Q: The target is a DUF2934 domain-containing protein from Arcicella, or one domain of it: MLYDITMCRGDNCPKKYLCYRHTADIEGRQDFFPNPPFDVEQNTCEFFWQDVQRFEQIKLRAYEIYLEERRPRGRALDHWLKAEQECIEKWNK

The starting minibinder is: SHELKKLLEKNIDAVERYFNAKEEAEKTGDKKLKKEVLDLLDEIDALLFQLWSEDPRLNDVAKEFGRIANGSKAGVPKMRAIAKKVLAQ

Folding the sequences together gives this model.
Amino acid sequence: MLYDITMCRGDNCPKKYLCYRHTADIEGRQDFFPNPPFDVEQNTCEFFWQDVQRFEQIKLRAYEIYLEERRPRGRALDHWLKAEQECIEKWNK
Amino acid sequence: SHELKKLLEKNIDAVERYFNAKEEAEKTGDKKLKKEVLDLLDEIDALLFQLWSEDPRLNDVAKEFGRIANGSKAGVPKMRAIAKKVLAQ
């Protein structure tokens, strides 16, 4: 998989911590985008590759928050965003 | 794919039904409609979570669907536009 993937240094990309091109472990020599392809004006990236393991951690944490709050209705987005913030803070430590 | 189309359509339908039921419940005070609003909130939560879980490419789409559901009925046409764009890829 690594030799088929262009990696990304993530400079000025707000999604880099969730992008496998940034978060994947590198073994040996790997190609990188010369500049991260994140489109600042559109706030999008054509080459975004979601880090599935990190998204699974966010998913599990969101579900834990849902349970801790005693299963409230209509809070899925709030729980996801809180879980996402907590996970990103943890990964940056 | 056909299953992604169904999931996106179910999401949009649930949100639209939620806004309609909420509006009518606020006008009438009908207890059945108030219960339906709560059931639709559960359905929307489940569908958003499914969207996050089954297609990681759609994380931003699921966030926007969630924001629209927390907002107003006026956002439902935007959900349809997003789904059309996603399904065209």
């Amino acid at each position: 998989m690594l030799y088929d993937i262009t990696m990304c240094r993530g400079d000025n990309c707000p999604k880099k911590y969730l992008c496998y091109r940034h978060t994947a472990d590198i073994e040996g020599r790997q190609d990188f985008f010369p500049n991260p392809p994140f489109d600042v004006e559109q706030n999008t990236c054509e080459f975004f590759w979601q880090d599935v393991q990190r998204f699974e951690q966010i998913k599990l944490r969101a579900y834990e928050i849902y349970l801790e709050e005693r299963r409230p209705r209509g809070r899925a987005l709030d729980h996801w965003l809180k879980a996402e913030q907590e996970c990103i803070e943890k990964w940056n430590k | 794919s056909h299953e992604l189309k169904k999931l996106l359509e179910k999401n949009i339908d649930a949100v639209e039904r939620y806004f309609n039921a909420k509006e009518e419940a606020e006008k009438t005070g009908d207890k059945k409609l108030k219960k339906e609003v709560l059931d639709l909130l559960d359905e929307i939560d489940a569908l958003l979570f499914q969207l996050w879980s089954e297609d990681p490419r759609l994380n931003d789409v699921a966030k926007e669907f969630g924001r629209i559901a927390n907002g107003s009925k006026a956002g439902v046409p935007k959900m349809r536009a997003i789904a059309k764009k996603v399904l065209a890829q």

Where do they meet?

A: Structures and binding outcomes alike are computed here, not measured. The binder's second helix lies against the target's Arg73–Arg75 loop and nearby helical residues, including Lys59, Ala76 and Trp80. Its third helix reaches target Lys15, Gln50, Leu77 and Glu84. Each trial changes the incumbent, the best binder so far.

Q: The first trial changes Asp45 to Asn, Leu48 to Ala and Gly66 to Ser. Asp45 hydrogen-bonds to the target backbone at Gly74, Arg75 and Ala76; the others graze target Ala76 and Leu77, respectively. Is this a predicted improvement or regression?

A: A large regression, with no reliable placement of the binder. Backbone NH groups often favor a carboxylate, so neutralizing Asp45 may contribute, though no change is isolated.

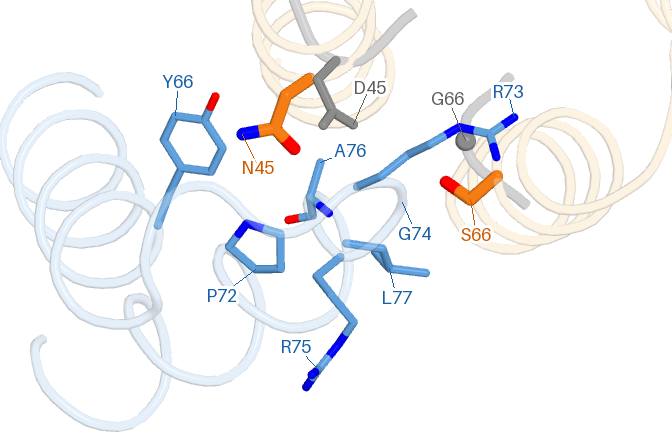
Asp45 to Asn and Gly66 to Ser, old side chains gray and new orange, with target Pro72–Leu77 in blue. These views use one predicted model apiece and draw its polar contacts as dashes; the text goes by what most predictions agree on, which may be fewer bonds.

Q: Binder Asn59 lightly touches target Gln50, Phe55, Trp80 and Glu84. Would Asn59 to Lys mature affinity?

A: No, predicted affinity erodes sharply, and the binding geometry becomes uncertain. A long, positive side chain may fit poorly here.

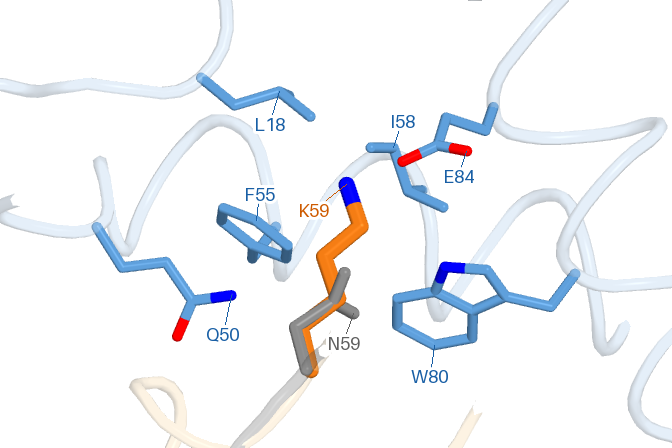
Asn59 to Lys, overlaid on the earlier pose, near target Phe55, Trp80 and Glu84.

Q: Binder Asn70 skims target Gly74, Leu77 and Asp78. How does Asn70 to Gln affect recognition?

A: Modelled recognition improves, and Gln70 is carried forward. It hydrogen-bonds to target Asp78, probably because the extra methylene brings its amide within reach. Helix 2 also gains packing against target Tyr63, Tyr66 and Ala76, while binder Lys63 leaves target Leu81.

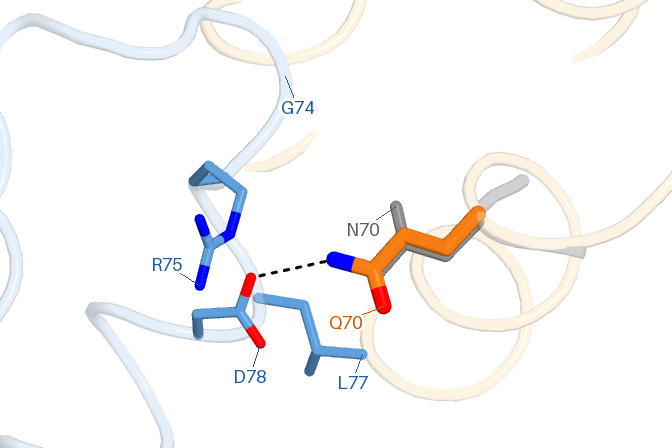
Asn70 to Gln beside target Leu77 and Asp78.

Q: Binder Leu38 and Leu41 rest against target Arg73, Leu38 adding a backbone hydrogen bond and Leu41 reaching Gly74; binder Glu54 has no lasting contact. Which way do Leu38 to Glu, Leu41 to Glu and Glu54 to Asp shift affinity?

A: Neither way; predicted affinity is about unchanged, and the incumbent stays. Both new glutamates touch target Arg73 without forming salt bridges. Asp54 makes a backbone hydrogen bond with target Gln50 but nears the target's negative Glu56, so gains and costs may cancel.

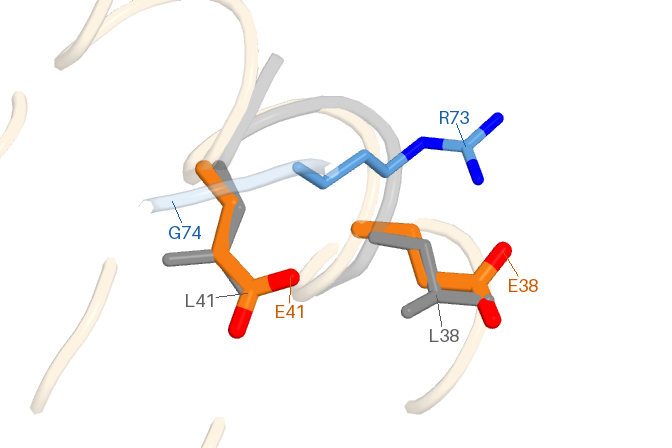
Leu38 to Glu and Leu41 to Glu beside target Arg73 and Gly74.

Q: With Asn11 to Ser, Phe19 to His and Phe49 to Trp, is binding expected to hold, rise or fall? Only Phe49 has steady contacts, with target Ala62, Tyr63, Tyr66 and Ala76.

A: It is expected to rise, and all three changes are kept. Trp49 lies against target Lys59, Ala62, Tyr63 and Trp80. Its larger ring plausibly covers this helical surface better, though its share of the gain is not isolated.

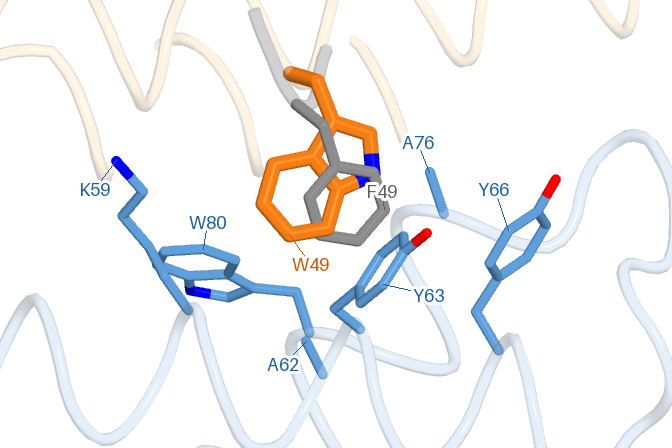
Phe49 to Trp among target Lys59, Ala62, Tyr63 and Trp80.

Q: Binder Leu38 touches target Arg73, and Leu48 brushes target Ala76 and Leu77. Are Leu38 to His and Leu48 to Ile an improvement or a regression?

A: A large predicted regression. His38 still touches Arg73 and Ile48 meets target Trp80, but binder Trp52 shifts from target Ala76 and Leu77 toward Ile58, Lys59 and Ala62. Isoleucine's branching near the backbone may disturb this packing.

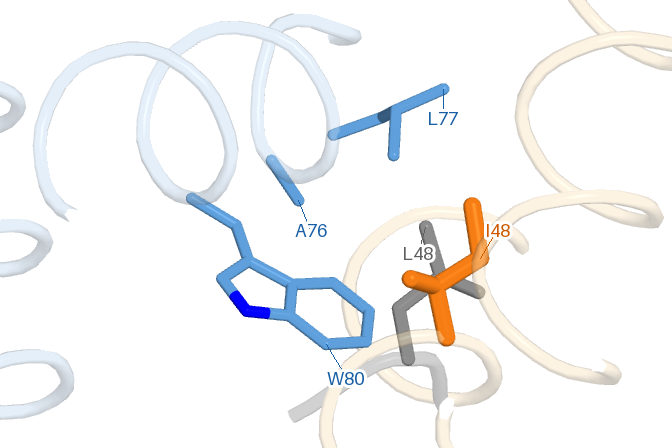
Leu48 to Ile near target Ala76, Leu77 and Trp80.

Q: Binder Pro56 sits against target Gln50 and Phe55. Is Pro56 to Leu affinity-maturing?

A: No, computed affinity stays flat, so proline remains. Leucine keeps both partners, suggesting that they do not require the proline ring.

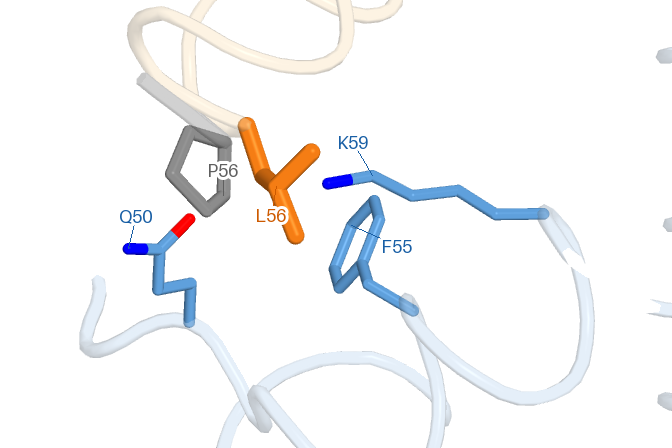
Pro56 to Leu beside target Gln50 and Phe55.

Q: What do Asp39 to Gly, Asp45 to Asn and Pro56 to Arg do to recognition? On the target, Asp39 grazes Arg73, Asp45 bonds to the Gly74 and Ala76 backbone, and Pro56 meets Gln50 and Phe55.

A: Predicted recognition suffers badly, and no dependable complex emerges. Asn45 again accompanies a collapse, although glycine could also loosen helix 2, and Arg56 may contribute.

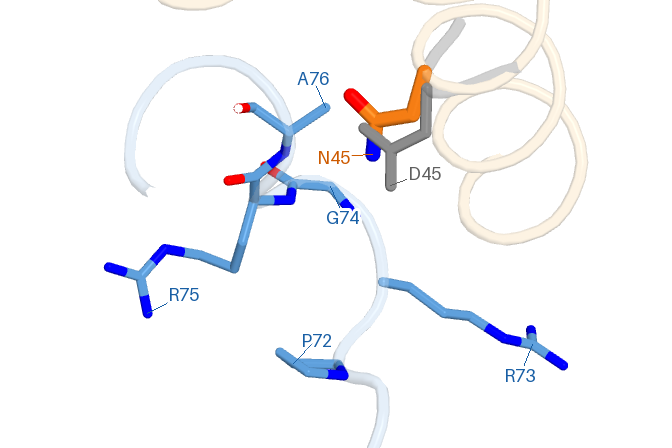
Asp45 to Asn, overlaid on the earlier pose, beside target Gly74, Arg75 and Ala76.

Q: Binder Asn59 now contacts target Phe55 and hydrogen-bonds to Trp80. In which direction does Asn59 to Asp move affinity?

A: Neither; it is predicted to stay level, and the incumbent stands. The similarly sized aspartate keeps the hydrogen bond, which may explain why it is tolerated near the like charge of target Glu84.

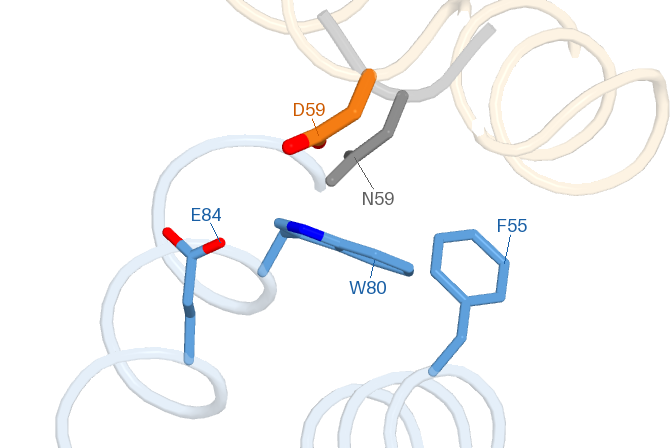
Asn59 to Asp near target Phe55, Trp80 and Glu84.

Q: Do Pro56 to Ala, Asn59 to Glu and Lys63 to Phe keep, gain or lose binding? The first two share target Phe55, while Lys63 touches target Leu77 and Leu81 and pairs with Glu84.

A: They are expected to lose binding. Ala56 gives up Phe55. Glu59 gains a salt bridge to target Lys15 but loses the Trp80 bond and nears Glu84. Phe63 reaches target Leu77 and Trp80 but cannot form a salt bridge. Any of these losses could matter.

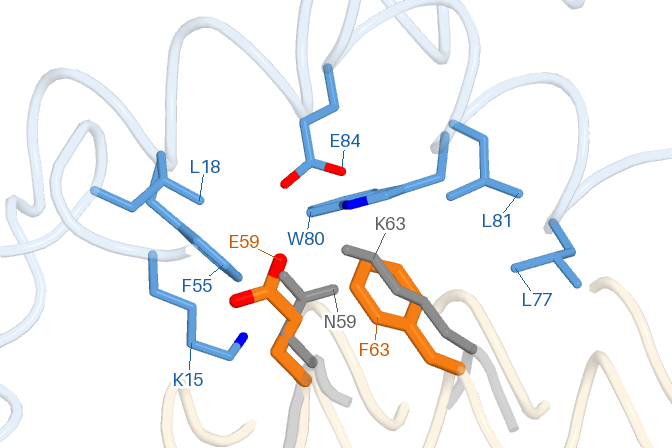
Asn59 to Glu and Lys63 to Phe near target Lys15, Trp80 and Glu84.

Q: Is Pro56 to Phe, at the contact with target Gln50 and Phe55, better or worse than the incumbent?

A: Neither; it is predicted to perform on par and is not kept. The ring retains Gln50 and trades Phe55 for target Phe48, apparently an even exchange.

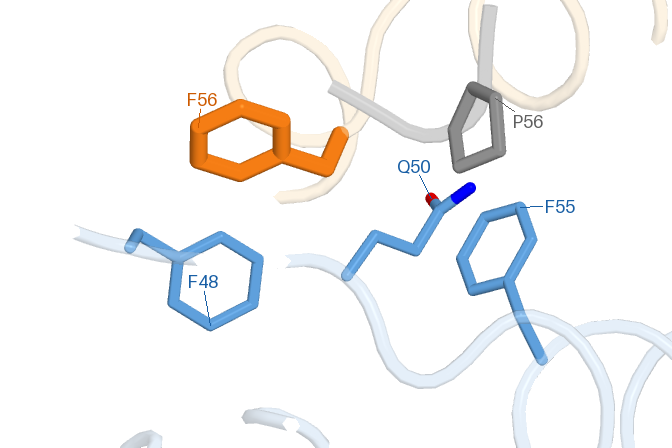
Pro56 to Phe among target Phe48, Gln50 and Phe55.

Q: Would Leu38 to Val, Leu48 to Phe and Trp52 to Arg mature affinity? Leu38 meets target Arg73, Leu48 skims target Ala76 and Leu77, and Trp52 nestles among target Phe55, Ala76, Leu77 and Trp80.

A: No, modelled affinity erodes severely, with no trustworthy bound arrangement. Replacing a large aromatic with a charge in that hydrophobic patch is a likely cause, though Phe48 might also crowd the binder's packing.

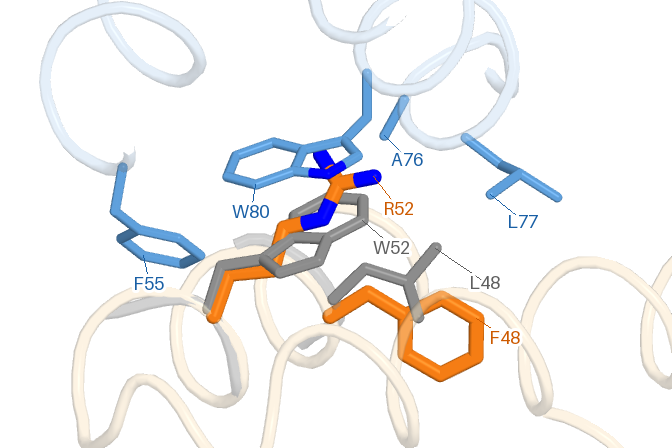
Trp52 to Arg and Leu48 to Phe, overlaid on the earlier pose, near target Phe55, Leu77 and Trp80.

Q: Binder Asp42 and Lys63 form salt bridges with target Arg73 and Glu84, respectively, and Asp45 holds the target backbone. How does recognition respond to Asp42 to His, Asp45 to Lys and Lys63 to Leu?

A: It suffers greatly in the prediction, leaving the binder's position unresolved. Removing these salt bridges while reversing the charge at position 45 probably costs too much polar complementarity.

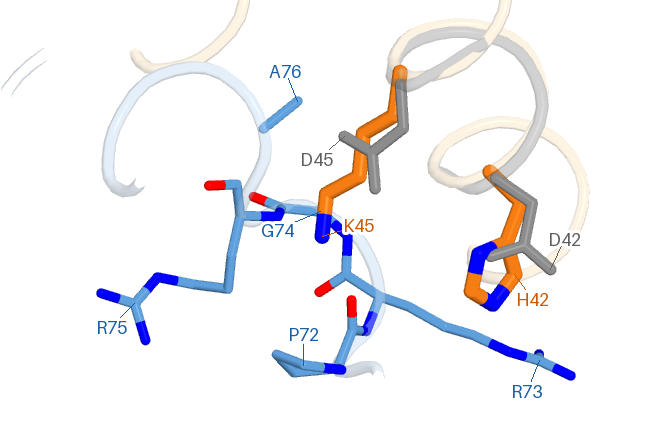
Asp45 to Lys and Asp42 to His, overlaid on the earlier pose, beside target Pro72–Ala76.

Q: Which way does Asn59 to Phe shift affinity, given the asparagine's contacts with target Phe55 and Trp80?

A: Downward; predicted affinity drops. Phe59 touches Phe55 but loses the Trp80 hydrogen bond, and binder Trp52 leaves target Leu77. Hydrophobic bulk seems a poor substitute for a small polar group.

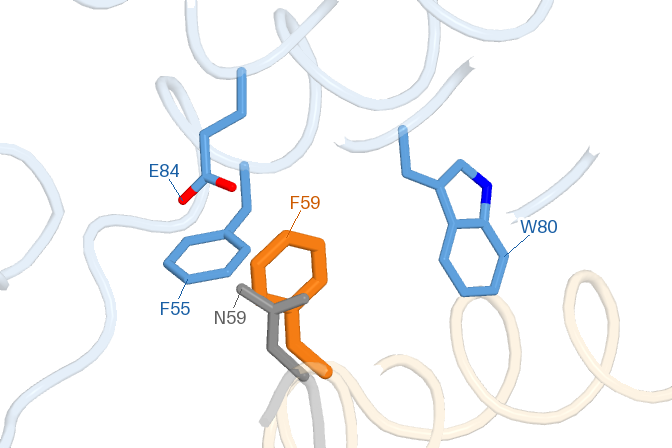
Asn59 to Phe beside target Phe55 and Trp80.

Q: Binder Leu38 leans on target Arg73, while Leu51 has no stable partner. Should Leu38 to Glu with Leu51 to Met keep, gain or lose binding?

A: The pair is expected to gain binding and joins the incumbent. Glu38 lies against Arg73 without a salt bridge, and Met51 makes no steady contact. Charge attraction may help, but Glu38 also appears in an earlier neutral combination, and the contacts do not explain the gain.

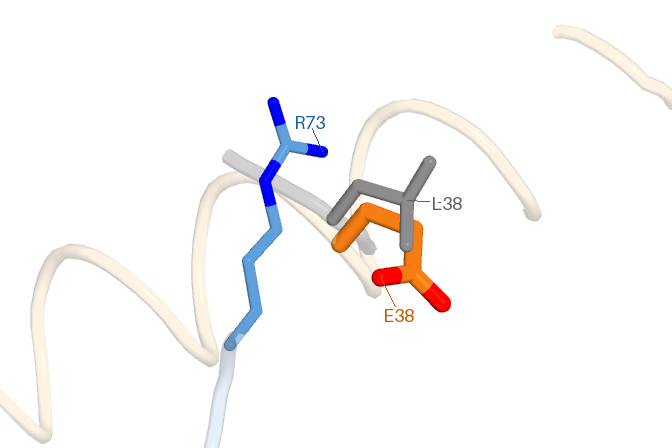
Leu38 to Glu beside target Arg73.

Q: Binder Asn59 bonds to target Trp80, and Asp60 pairs with target Lys15. Are Asn59 to Arg and Asp60 to Ser an improvement or a regression?

A: A large computed regression. Arg59 hydrogen-bonds to target Gln50 instead of Trp80, and Ser60 loses the salt bridge. As with lysine, a long cation may suit position 59 poorly, though either change could be responsible.

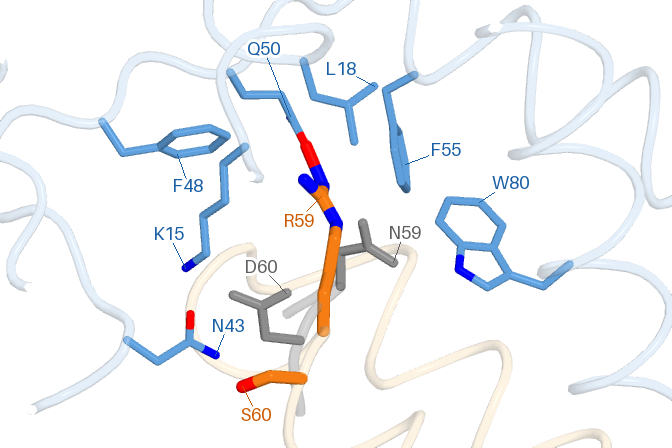
Asn59 to Arg and Asp60 to Ser near target Lys15, Gln50 and Trp80.

Q: Binder Lys63 touches target Leu77 and pairs with Glu84. Would Lys63 to Leu alone mature affinity?

A: No, it erodes predicted affinity. Leu63 moves onto target Trp80, the salt bridge disappears, and binder Trp49 and Asn59 lose their Trp80 interactions. Lysine seems to supply both packing and a charge that positions the helix.

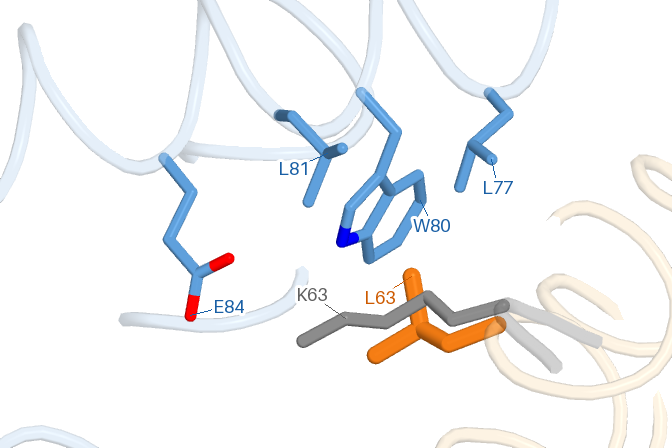
Lys63 to Leu among target Leu77, Trp80 and Glu84.

Q: Binder Lys31 has no persistent target contact. What does Lys31 to Pro do to recognition?

A: Modelled recognition looks essentially the same, and lysine stays. Proline makes no steady contact either, consistent with a position outside the interface.

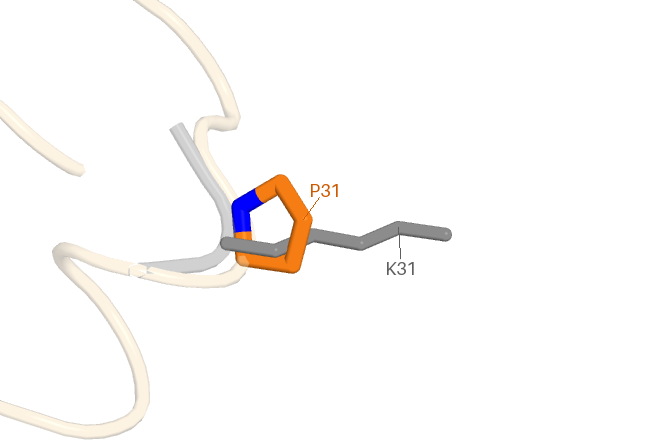
Lys31 to Pro, with no target residue close enough to show.

Q: Which design is best overall?

A: The one carrying Asn11 to Ser, Phe19 to His, Leu38 to Glu, Phe49 to Trp, Leu51 to Met and Asn70 to Gln. Its interface is confidently modelled, and its predicted binding is far better than the start's. Its sequence is: SHELKKLLEKSIDAVERYHNAKEEAEKTGDKKLKKEVEDLLDEIDALLWQMWSEDPRLNDVAKEFGRIAQGSKAGVPKMRAIAKKVLAQ

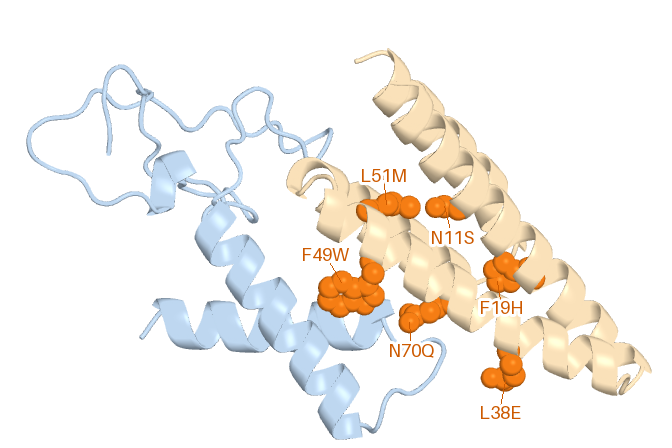
The final complex, target pale blue and binder pale orange, with side chains that differ from the start as orange spheres.

Q: What does this target want from a binder?

A: On helix 2, the predictions favor acids facing the target loop: Asp45 for the Gly74–Ala76 backbone and Asp42 for Arg73. They also favor large aromatics, Trp49 and Trp52, around target Trp80, although all these preferences rest on combined changes.

On helix 3, single changes support a small hydrogen-bond acceptor at 59, Asn or Asp, for target Trp80; Lys63 for target Glu84; and Gln70 for target Asp78. Binder Asp60 appears worth keeping opposite target Lys15, while position 56 accepts Pro, Leu or Phe.

The predictions disfavor bulky or positive residues at binder position 59 and hydrophobic replacements at 63. With less certainty, they also argue against removing the carboxylate at 45, altering Leu48 or putting a charge at 52.